The target is a bacterial DUF1871 family protein.

Target sequence: MPIPAKQIENVIHILTQWNPLGDKASTVHDLDNYKTEAIDILFHIDLGGPRNNPARVIQDVLNQAFDLELSIDDCLDAAGKIKNILN

Starting binder sequence: SEVYEAAAEAARAIQEPPERLERALERLERIFRRGRGDPGFFVELRRAFPSPEDYRRVLRALLEAQ

All structures and outcomes described here are computational predictions, and none has been tested in the laboratory.

## Round 1: F42Q

The substitution F42Q, in helix 3 of the binder, improves predicted binding. Phe42 rests against His44 of the target; glutamine preserves that contact and adds hydrogen bonds to the target's Asp40 and His44. An amide, which both donates and accepts hydrogen bonds, probably suits this polar patch better than a phenyl ring. The variant becomes the parent sequence, the design on which further substitutions are made.

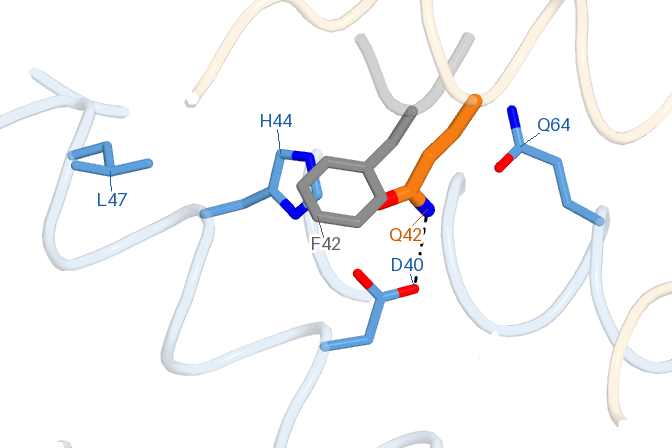
F42Q is shown near target Asp40, His44, Leu47 and Gln64, with the old side chain in gray, the new one in orange and target residues in blue. Each close-up shows one of several predicted models, with close polar atoms joined by dashes; the text follows the consensus of the predictions, so the two can differ.

## Round 2: R60M

With R60M, in helix 4, the design ranks far worse than the parent sequence. Arg60, which pairs with target Asp30 in the starting design, now donates a hydrogen bond to target Thr36. Methionine can do neither, which may be why the variant cannot be placed reliably on the target. Arg60 stays.

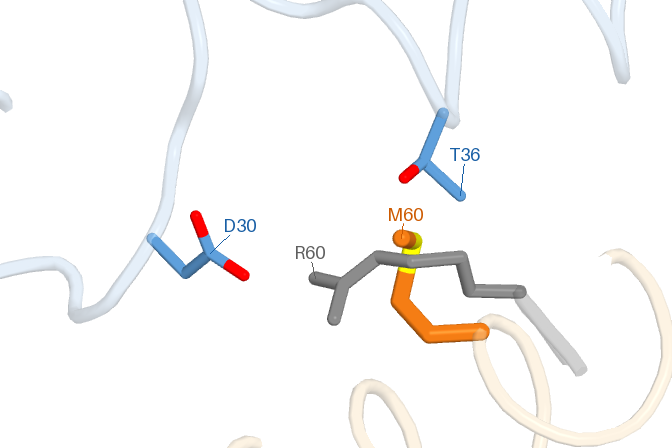
R60M is overlaid on the parent pose beside target Asp30 and Thr36.

## Round 3: P52F

P52F, early in helix 4, comes out far behind in the prediction and is discarded. Pro52 only grazes the target's Ala65 and Asp67, yet the phenylalanine variant has no well-defined binding mode. Such light contacts do not explain the loss, although the large ring may lack room or proline may help to shape the start of the helix.

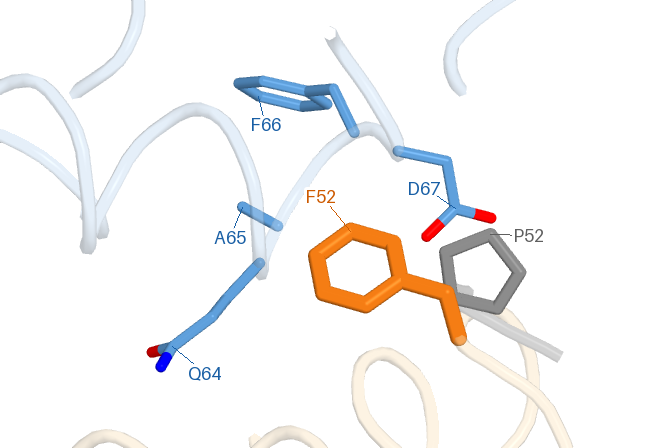
P52F is superimposed on the parent pose near target Gln64, Ala65, Phe66 and Asp67.

## Round 4: G40Q/L59K

The double substitution G40Q/L59K is expected to give a much stronger binder. Position 40, in the binder's helix 3, has no lasting contact with the target as either glycine or glutamine. In helix 4, Leu59 merely brushes target Asp40, whereas Lys59 forms a salt bridge with it, and the binder's Gln42 gives up its hydrogen bond to the same aspartate.

Placing a positive charge beside the carboxylate is the likelier source of the gain, but neither substitution is tested alone. Both enter the parent sequence.

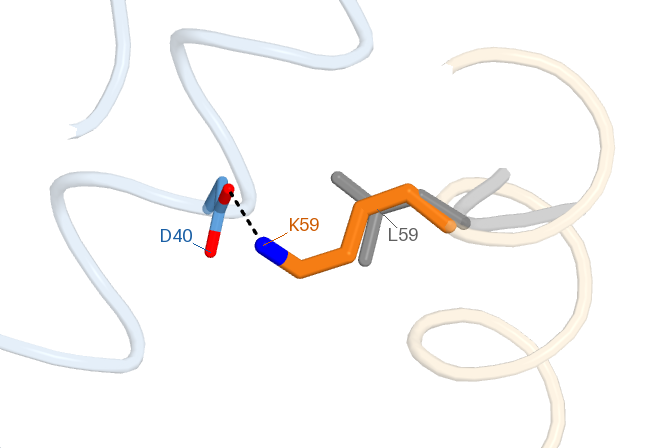
L59K is shown with target Asp40.

## Round 5: K59F/R60K

K59F/R60K changes adjacent residues of helix 4 and sharply reduces predicted binding. In the parent sequence, Lys59 pairs with target Asp40 and Arg60 hydrogen-bonds to target Thr36; the variant yields no dependable complex. Phenylalanine removes a charge, while lysine keeps one but lacks arginine's reach and broad guanidinium group. Either change could be responsible, and neither is kept.

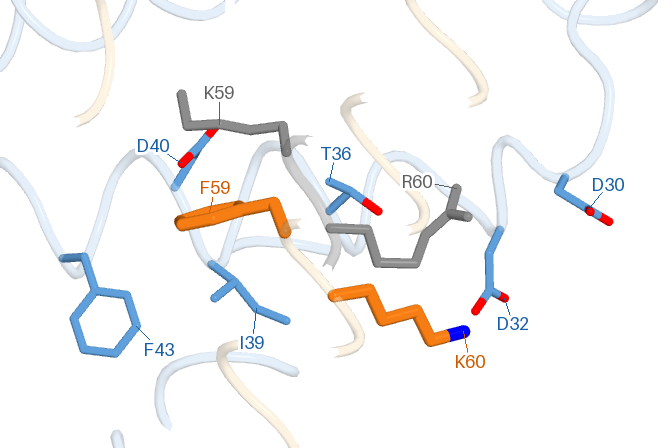
K59F/R60K appears among target residues including Asp30, Thr36, Asp40 and Phe43.

## Round 6: R46T

The helix 3 variant R46T scores far below the parent sequence and is set aside. Arg46 lies along target Gln64, hydrogen-bonds to its backbone and forms a salt bridge with target Asp67. Threonine is neutral and presumably too short to reproduce this arrangement, and the binder's placement becomes uncertain.

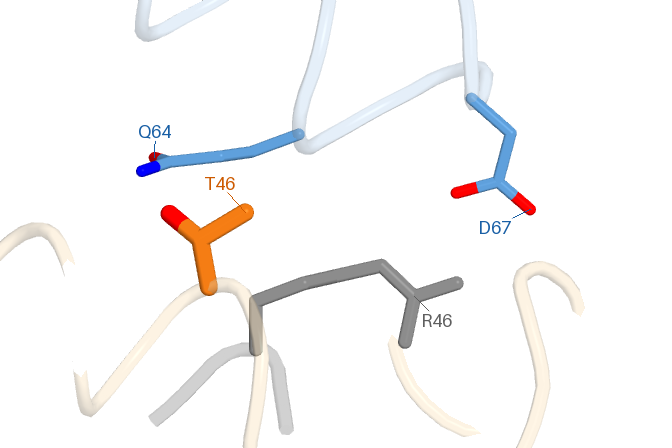
R46T is laid onto the parent pose next to target Gln64 and Asp67.

## Round 7: R56F

After R56F, in helix 4, predicted binding is greatly reduced. Arg56 forms a salt bridge with target Glu37, hydrogen-bonds to the backbone of target His29 and lies against the target's Ala65 and Phe66. A phenyl ring could supply nonpolar contact but neither polar interaction, a plausible reason why no convincing bound arrangement emerges. The arginine is retained.

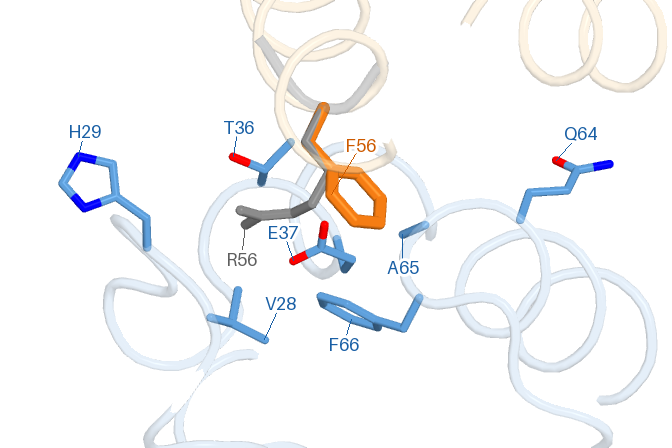
R56F is overlaid on the parent pose, with target His29, Glu37, Ala65 and Phe66 among the residues drawn.

## Round 8: R46F/P52N

The pair R46F/P52N ranks worse than the parent sequence and is not adopted. Phe46 still touches target Gln64 but loses both the hydrogen bond to its backbone and the salt bridge with target Asp67. Asn52 engages target Ala65 more closely than proline does, resting on it and hydrogen-bonding to its backbone. That bond may partly offset the missing arginine, though the two effects cannot be separated.

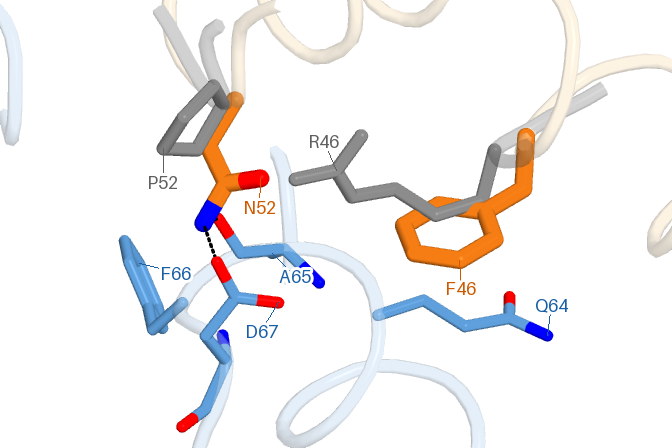
R46F/P52N is shown along target Gln64, Ala65, Phe66 and Asp67.

## Round 9: R47G

R47G is expected to make a weaker binder. Neither arginine nor glycine at this position holds a persistent contact with the target, so the interface offers no explanation. Glycine may destabilize helix 3, or the lost positive charge may lessen attraction to the acidic site. The binder keeps Arg47.

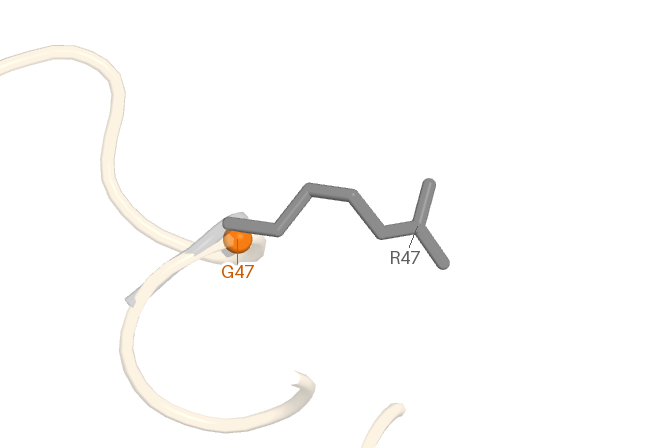
R47G is shown with no target residue near enough to draw.

## Round 10: R36S

A design carrying R36S comes out behind in the prediction. From the loop between binder helices 2 and 3, Arg36 stretches across the target's Phe43 and Leu47, while serine only skims these residues and target His44. The long arginine side chain seems useful here for covering nonpolar surface, and it remains in the parent sequence.

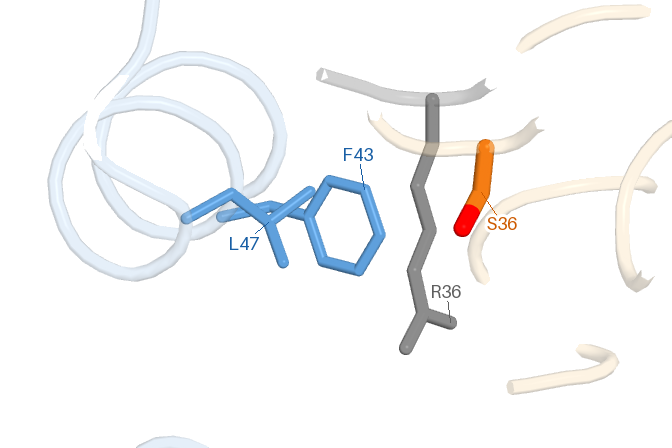
R36S appears beside target Phe43 and Leu47.

## Round 11: R46H/L63N

R46H/L63N scores far below the parent sequence, and both substitutions are dropped. Leu63, in helix 4, sits against the target's Ile39, Asp40 and Phe43, a largely nonpolar surface that probably suits asparagine poorly. Histidine, shorter than arginine and mostly neutral, is unlikely to maintain the salt bridge from position 46 to target Asp67. The modelled complex is unreliable, and the loss cannot be assigned to either change alone.

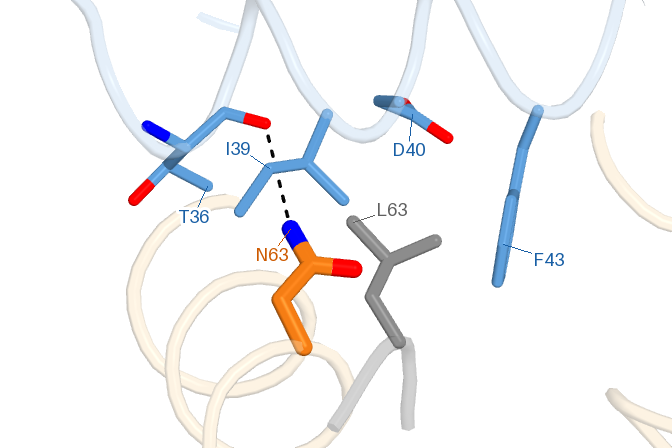
L63N is shown with target Thr36, Ile39, Asp40 and Phe43.

## Round 12: P17G

P17G, in a binder loop, comes out ahead in the prediction. Position 17 makes no consistent contact with the target before or after, so the contacts do not account for the gain. A more flexible loop might let the helices settle more favorably, but this is conjecture. Gly17 joins the parent sequence.

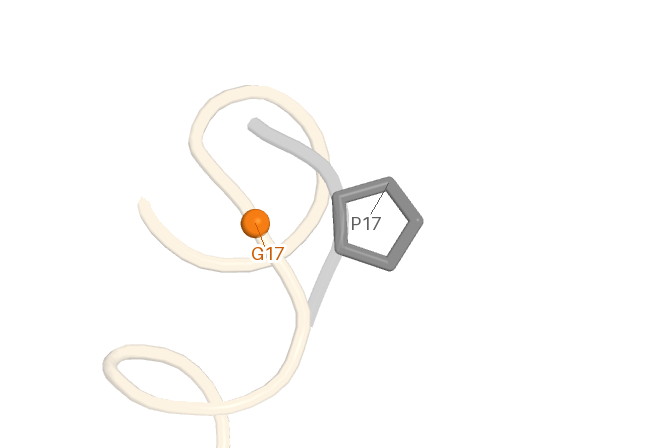
P17G is shown without target residues, since none lies close by.

## Round 13: R46Q/L63Q

Predicted binding falls steeply with R46Q/L63Q, leaving the parent sequence as it is. Glutamine can form hydrogen bonds, but it lacks the charge that Arg46 offers target Asp67. At position 63 it brings a polar amide to where leucine meets target Ile39 and Phe43. Either mismatch, or both, could explain why the variant finds no clear position on the target.

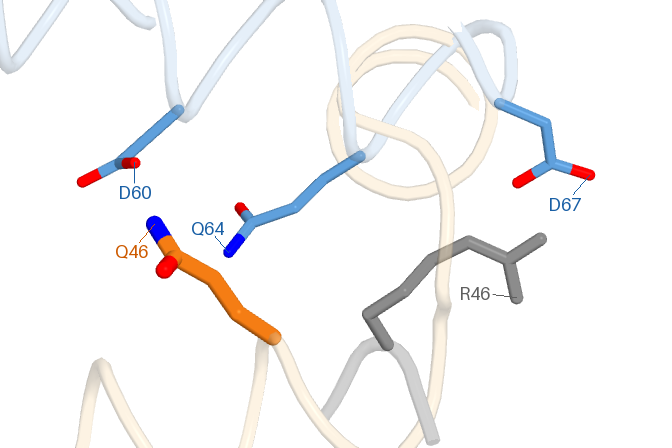
R46Q is superimposed on the parent pose near target Asp60, Gln64 and Asp67.

## Round 14: R46A

The single substitution R46A ranks far worse and is rejected. Ala46 still contacts target Gln64, but the hydrogen bond to that residue's backbone and the salt bridge to target Asp67 are gone. Because nothing else is substituted, the result suggests that these polar interactions supply much of the value of Arg46.

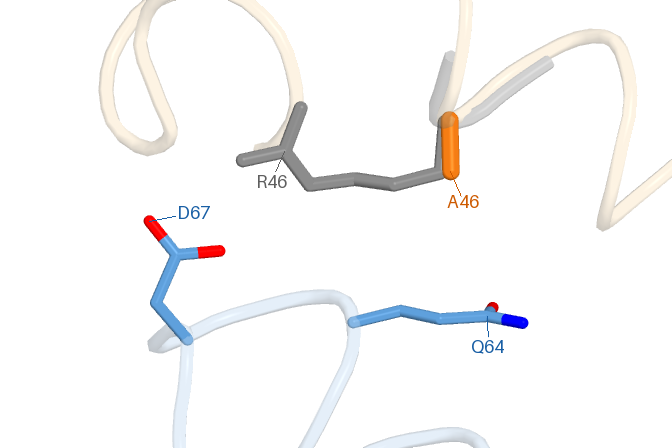
R46A is drawn with target Gln64 and Asp67.

## Round 15: G37I/R46T

Combining two substitutions as G37I/R46T gives what is expected to be a much weaker binder. In the parent sequence, the loop residue Gly37 lightly touches target Leu47, and Arg46 engages target Gln64 and Asp67. Isoleucine could in principle add nonpolar contact, but the bound orientation is as doubtful as with R46T alone. Little can therefore be concluded about G37I itself, and neither change goes forward.

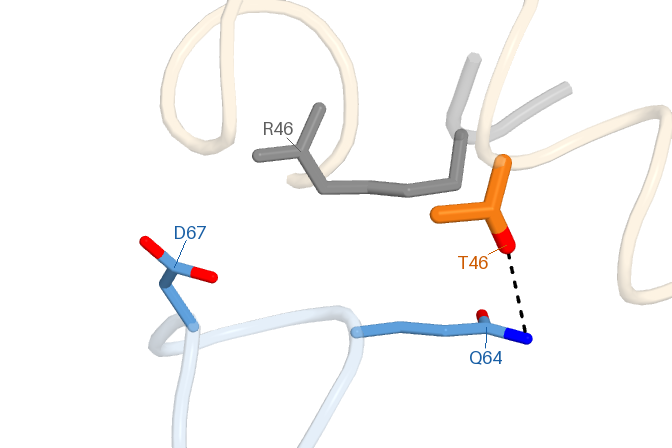
The R46T substitution of this pair is shown beside target Gln64 and Asp67.

## Round 16: F32V

F32V, in helix 2, finishes far behind the parent sequence in the prediction. Phe32 leans on target Phe43, a contact that the smaller valine does not sustain. The hydrogen bond from binder Arg60 to target Thr36 also disappears, which suggests that the aromatic ring helps to position the binder beyond its immediate surroundings. Phe32 is kept.

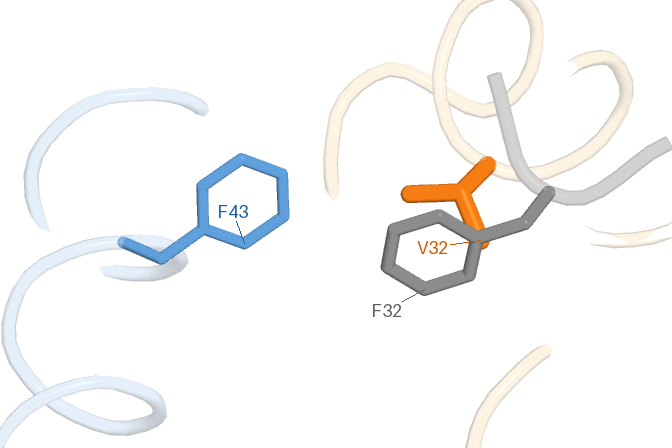
F32V appears next to target Phe43.

## Round 17: Q66A

At the binder's C-terminus, Q66A reduces predicted binding and is not carried forward. Glutamine and alanine both contact target Phe43, so no lost partner explains the difference. The longer side chain may simply cover more of the ring.

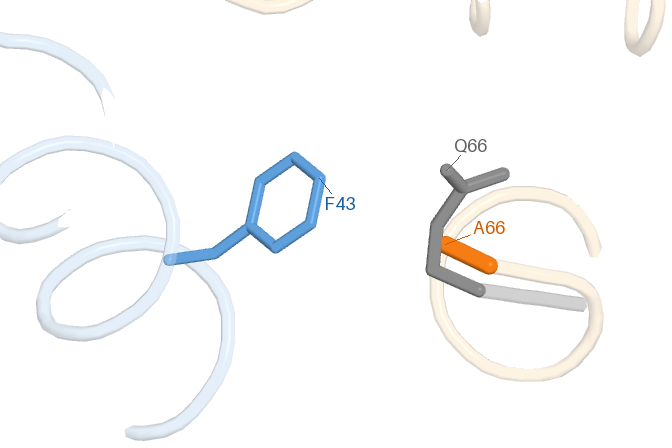
Q66A is shown with target Phe43.

## Round 18: R46E

With R46E, the design scores far below the parent sequence. The substitution puts a negative charge where arginine pairs with target Asp67, and a carboxylate cannot donate the hydrogen bond to the backbone of target Gln64. No trustworthy complex results. Repulsion may contribute, but neutral replacements also fare poorly, so losing arginine is probably enough. Arg46 again stays.

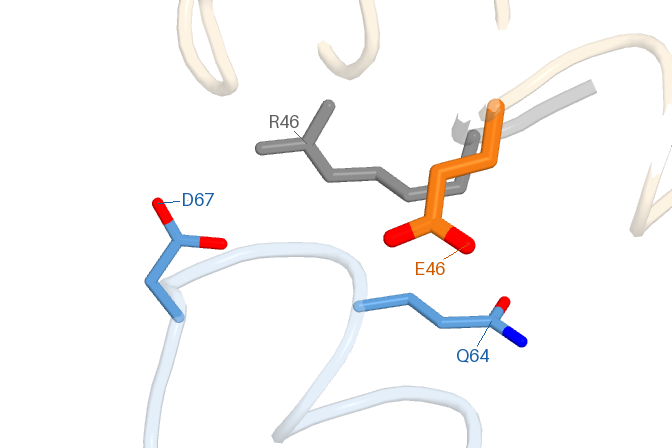
R46E is drawn beside target Gln64 and Asp67.

## Round 19: R56Q

R56Q ranks far worse than the parent sequence and is discarded. Glutamine retains hydrogen-bonding ability, but it cannot form the salt bridge with target Glu37 and may not reach the backbone of target His29. As with phenylalanine at this position, the binding mode is unresolved, suggesting that the site calls for arginine's combination of length, charge and hydrogen-bond donors.

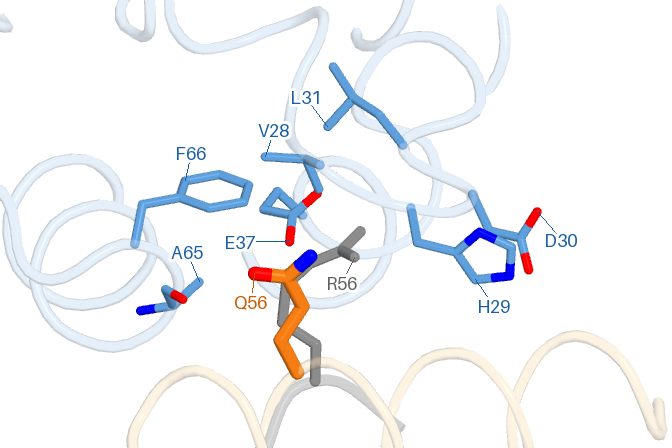
R56Q appears among target residues including His29, Glu37, Ala65 and Phe66.

## The final design and what the target favors

The best design is the parent sequence established in round 12, which carries P17G/G40Q/F42Q/L59K. It ranks far better than the starting design, and its interface is predicted with confidence.

Final binder sequence: SEVYEAAAEAARAIQEGPERLERALERLERIFRRGRGDPQFQVELRRAFPSPEDYRRVKRALLEAQ

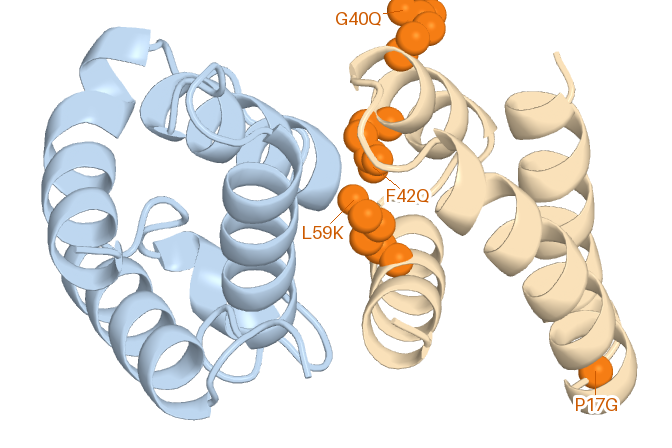
The final complex is shown with the target in pale blue, the binder in pale orange and the side chains that differ from the start as orange spheres.

The predictions favor a binder whose helices 3 and 4 present long, positively charged side chains to the target's acidic surface. Binder Arg46 pairs with target Asp67 and binder Arg56 with target Glu37, each also hydrogen-bonding to the target backbone, and every variant that replaces either falls behind. Lysine at binder position 59 complements target Asp40, although its benefit is seen only together with G40Q. Binder Arg60 and Gln42 add hydrogen bonds to target Thr36 and His44, respectively.

Around the target's Ile39, Phe43 and Leu47, the predictions favor side chains large enough to cover nonpolar surface: the binder's Phe32, Arg36 and Gln66, and probably Leu63, which is only ever replaced together with Arg46. Away from the interface, they prefer glycine to proline at binder loop position 17, but arginine to glycine at helical position 47.

On this computed evidence, the changes to avoid in the binder are neutralizing or reversing the interface charges, shrinking the side chains that surround target Phe43, and placing a bulky ring at position 52.